The site on this GCN5 family acetyltransferase from Actinomycetes poses a mixed chemical problem. Its helices and loops set hydrophobic side chains among acids and arginines, so a binder must cover nonpolar surface while accommodating charges of both signs.

Target sequence: MERRTPPKVTVRPYRPEDWDAIARIHDIARLDELRCSVGLEAFLTLAETHEEEGLFDGDLWVAEADDGTGEGPQVAGFAAFADAELTWLYVDPARYRQGIGRILLGQVLSADDSARIECTVLAGNDHARALYESAGFTVVETKTGKLAGNERFAATGHVMEWHRP

Starting nanobody (VHH): QVQLVESGGGLVQAGGSLRLSCAASGIILSEDIMAWYRQDPGKQRALVARIVFEGVTSYDDSVKGRFTISRDNAKNTVHLQMNSLKPEDTAVYYCNALDLEEYENYWGQGTQVTVSS

Numbering is sequential along each chain and follows no antibody scheme. All structures and outcomes here are computed, by modelling each complex and assessing its interface, rather than measured. Each candidate is made from, and compared with, the best design so far, called the parent sequence.

## Candidate 1: R50D

The binder's R50, in CDR2, forms a salt bridge with target E48, lies against target F43 and hydrogen-bonds to that residue's backbone. R50D is strongly disfavored by the calculation. No reliable binding pose emerges, probably because aspartate is too short, cannot donate the hydrogen bond and brings a negative charge toward E48.

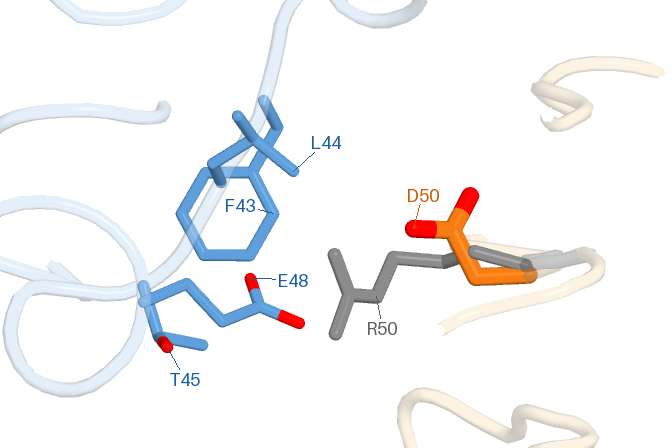
R50D overlaid on the parent pose, with the old side chain gray, the new one orange and target F43, L44, T45 and E48 blue. Here and below, any dashes link polar atoms that lie close in one sampled model; a bond that most other predictions lack is treated as absent in the text.

## Candidate 2: L100Y

L100, in CDR3, rests on target I28. With tyrosine here, the nanobody is expected to be a weaker binder. Y100 touches both I28 and L31 of the target, but binder I33 loses contact with target F43. The larger ring may gain its contact by shifting neighboring packing.

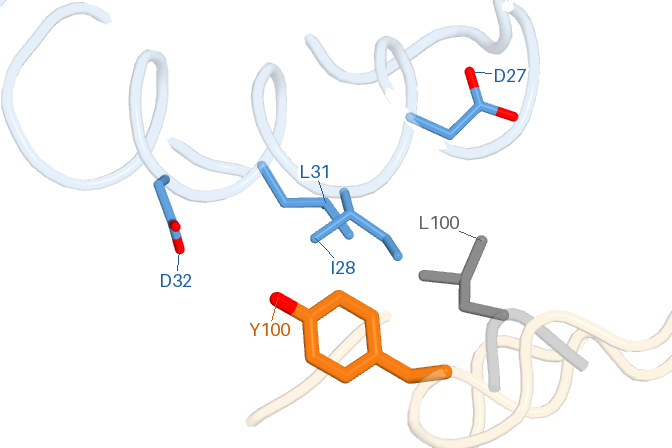
L100Y beside target D27, I28, L31 and D32.

## Candidate 3: S58R/Y103F

S58, in CDR2, touches target E41, while Y103, in CDR3, lies across target A23, R24 and D27 and hydrogen-bonds to D27. The pair of substitutions is predicted to be very harmful, and the complex cannot be placed with confidence. Arginine's bulk or the missing tyrosine hydroxyl could be responsible.

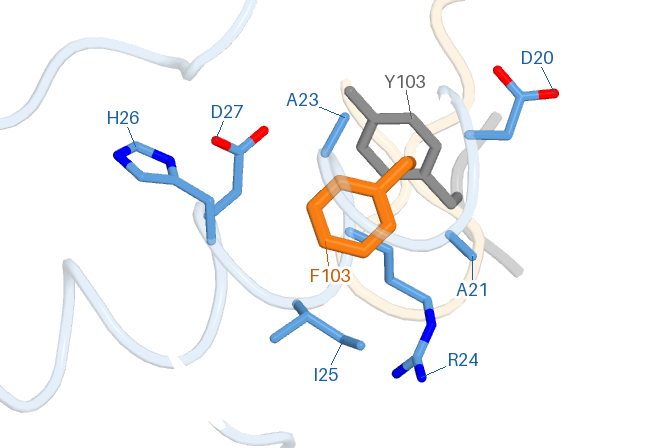
Y103F overlaid on the parent pose, near target D20, A23, R24 and D27.

## Candidate 4: L100P

Proline replaces the CDR3 leucine that contacts target I28. The calculation strongly disfavors it and finds no dependable pose. Proline shortens the hydrophobic reach and restricts the backbone, which may distort the loop.

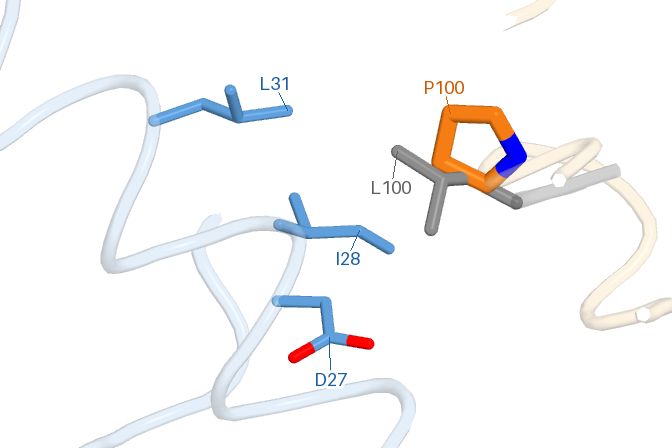
L100P with target D27, I28 and L31.

## Candidate 5: Y103I

Isoleucine takes the place of the tyrosine covering target A23, R24 and D27. A much weaker binder is expected. The binding geometry becomes uncertain, plausibly because a branched aliphatic group supplies neither a flat ring to lay on the helix nor a hydroxyl for D27.

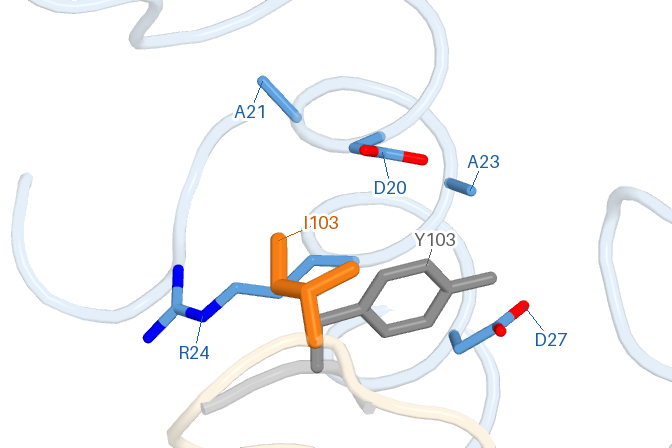
Y103I with target D20, A21, A23, R24 and D27.

## Candidate 6: L98Q

L98, in CDR3, only grazes target D27 and T45. Glutamine here is predicted to be very harmful, leaving no trustworthy pose. Such light contacts do not explain the loss; the leucine may instead support the shape of CDR3.

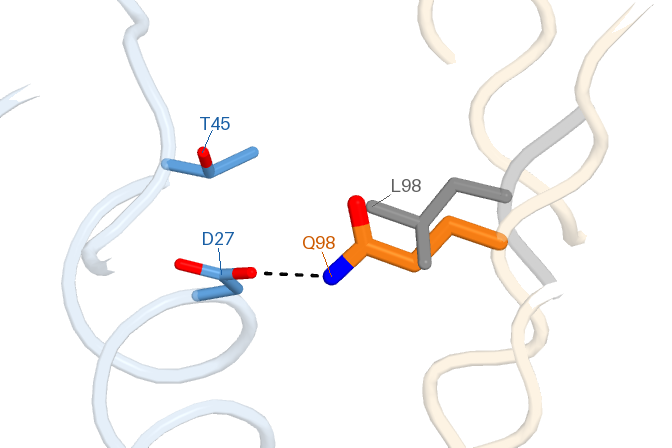
L98Q near target D27 and T45.

## Candidate 7: F53V

F53, in CDR2, makes glancing contact with target L31 and L40. F53V is favored by the calculation and enters the parent sequence. V53 has no persistent target contact, but its neighbor E54 now leans on target L40. Removing the ring may let the loop settle closer.

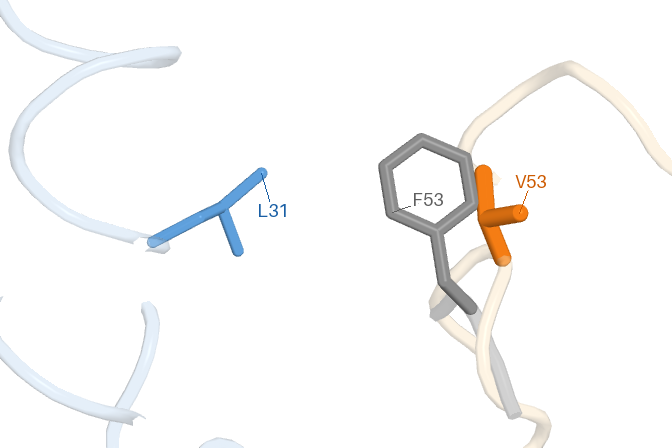
F53V near target L31.

## Candidate 8: Y59N/Y103F

Y59, in CDR2, hydrogen-bonds through its backbone to target R152. Y103 in this parent covers target D20, A23, R24 and D27, with its hydrogen bond to D27. This candidate is expected to be a weaker binder.

N59 keeps the backbone bond, whereas F103 retains the other packing but loses D27 entirely. That points to the hydroxyl, although Y59N may contribute. Since a pose survives with F103, S58R may have mattered in candidate 3, though the backgrounds differ.

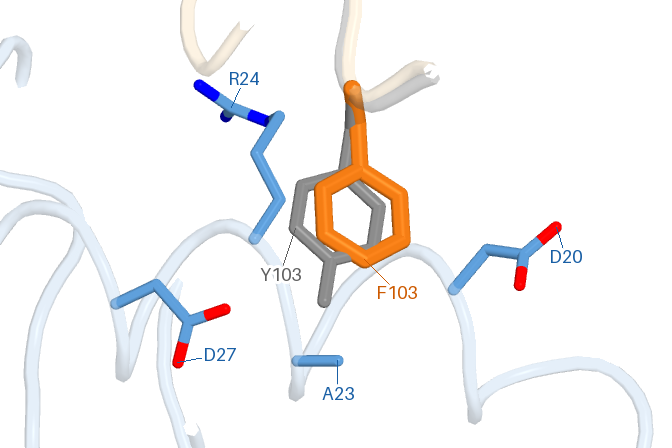
Y103F with target D20, A23, R24 and D27.

## Candidate 9: S58T

S58T adds a methyl group to the serine that meets target E41. The calculation disfavors it. T58 keeps that contact and gains a hydrogen bond to the E41 backbone, but packing is lost between binder R50 and target F43, and between binder D61 and target R152. The branch may nudge the surfaces apart elsewhere.

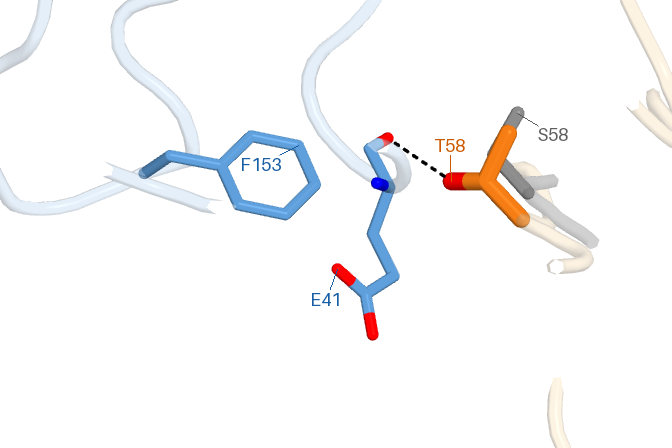
S58T with target E41 and F153.

## Candidate 10: D32A/E54D

The binder's D32, in CDR1, has no lasting target contact; E54, in CDR2, forms a salt bridge with target R35 and touches target L40. Together the substitutions are predicted to be helpful, and both are carried forward.

D54 keeps both interactions and A32 gains none, so the contacts leave the improvement unexplained. A shorter acid might hold the bridge with less loss of flexibility, but neither change can be credited alone.

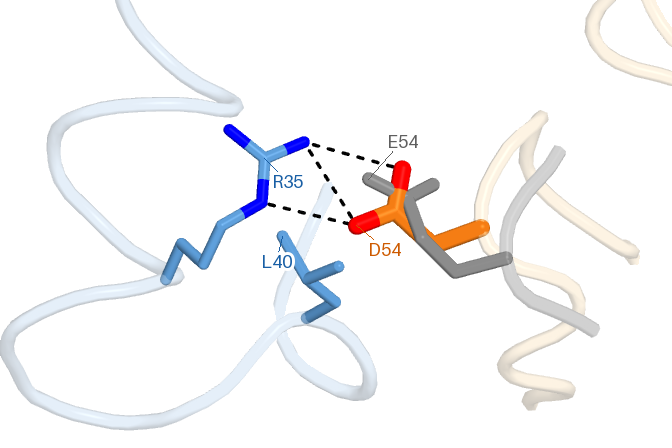
E54D with target R35 and L40.

## Candidate 11: S58K/Y103D

Lysine replaces the serine against target E41, and aspartate replaces the tyrosine on target A23, R24 and D27. The combination is strongly disfavored by the calculation, with no convincing pose. D103 lacks the ring and may repel D27, while K58 may be too long for its space despite complementing the charge of E41.

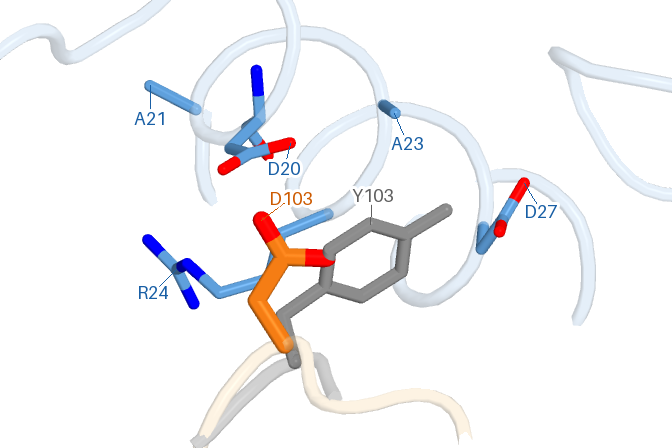
Y103D overlaid on the parent pose, near target D20, A23, R24 and D27.

## Candidate 12: V53P

V53, in CDR2, makes no sustained contact with the target. Proline here is expected to give a stronger binder and joins the parent sequence. P53 just brushes target L31, and over in CDR3 the backbone of L100 gains a hydrogen bond to target R24. A stiffer CDR2 may improve how the whole nanobody sits.

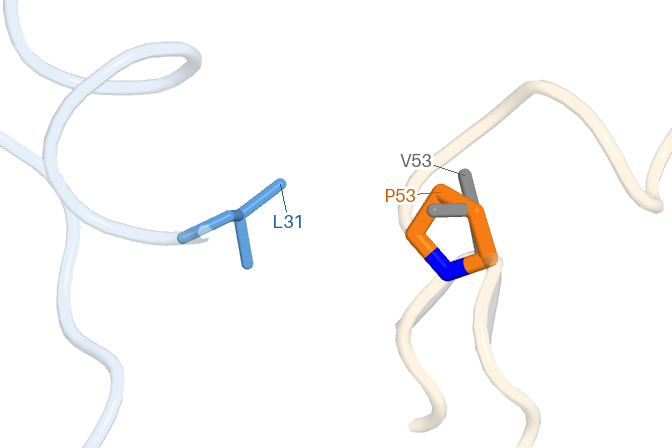
V53P near target L31.

## Candidate 13: D54S

D54 pairs with target R35 and lies against target L40. Serine in its place is predicted to be very harmful. The salt bridge disappears and S54 scarcely reaches L40. Both glutamate and aspartate make the bridge, so negative charge is probably the main requirement.

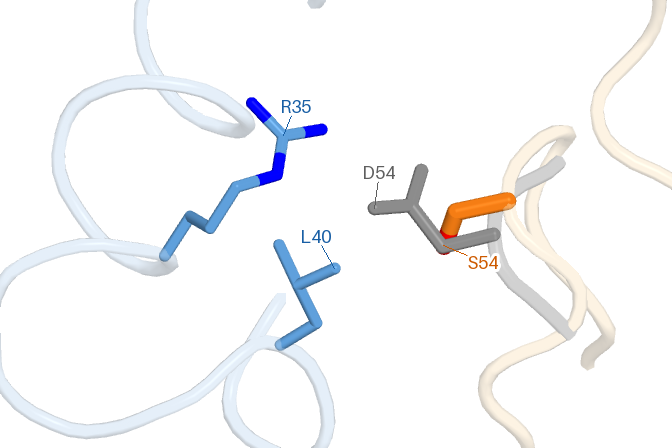
D54S with target R35 and L40.

## Candidate 14: L100I

L100 now combines packing against target I28 with its backbone bond to target R24. Its isomer isoleucine is expected to yield a much weaker binder. I100 still touches I28, but the R24 bond is gone, and binder Y103 loses both its packing and its hydrogen bond with target D27. Branching next to the backbone may displace CDR3.

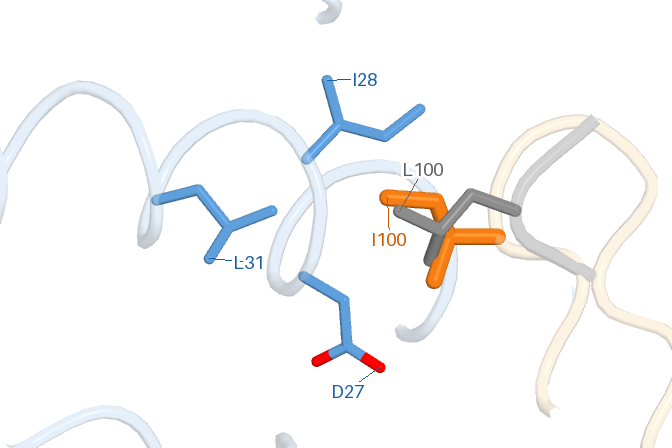
L100I with target D27, I28 and L31.

## Candidate 15: D54E/L100F

D54E lengthens the acid that meets target R35 and L40, and L100F puts a ring on the residue that engages target I28 and R24. The calculation strongly disfavors the pair.

E54 keeps both contacts. F100 touches I28 and reaches target L31, but loses the R24 bond, while binder V52 loses its own contact with L31. The resemblance to L100Y suggests crowding by the ring, although D54E may share the cost.

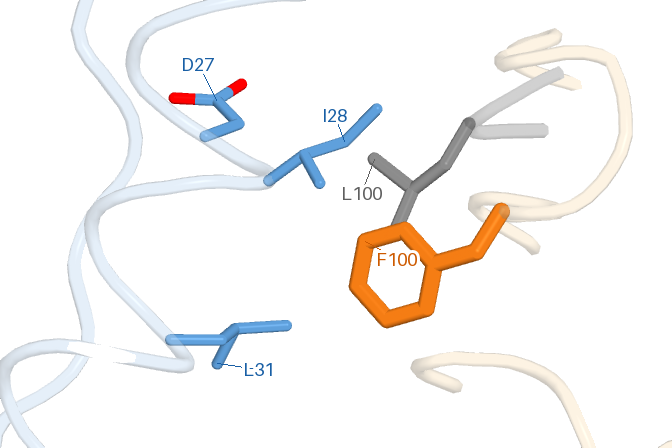
L100F with target D27, I28 and L31.

## What the site asks of a binder

The best design is candidate 12, which carries D32A/F53P/E54D relative to the start. It is expected to be a much stronger binder than the starting nanobody, and its interface is modelled with confidence.

Final sequence: QVQLVESGGGLVQAGGSLRLSCAASGIILSEAIMAWYRQDPGKQRALVARIVPDGVTSYDDSVKGRFTISRDNAKNTVHLQMNSLKPEDTAVYYCNALDLEEYENYWGQGTQVTVSS

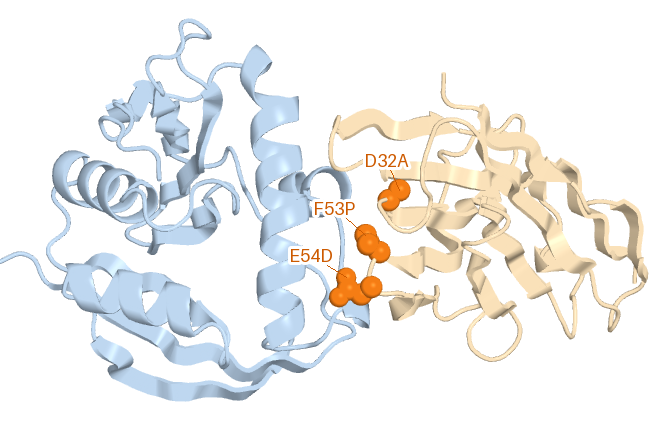
The final complex, with the target pale blue, the binder pale orange and side chains that differ from the start as orange spheres.

The predictions favor matched charges around closely fitted hydrophobic contacts. The binder's R50 answers target E48 and the F43 backbone, and an acid at binder position 54 answers target R35. In CDR3, tyrosine at 103 offers a ring to the target helix and a hydroxyl to its D27. Leucine at 100 suits target I28 better than the aromatic, β-branched or cyclic alternatives tried, and leucine is preferred to glutamine at 98. In CDR2, small serine is favored at 58 and proline at 53, where the benefit seems to lie in loop shape.

Other modelled contacts remain untested by substitution: binder I33, V52 and V56 cover the target's L31, L40 and F43 patch, while framework Y37 and D61 engage target E48 and R152, respectively.

The calculations argue against removing the paired charges, enlarging position 58 or replacing L100 or Y103. At this site, they favor preserving the existing network over adding a local contact that disturbs it.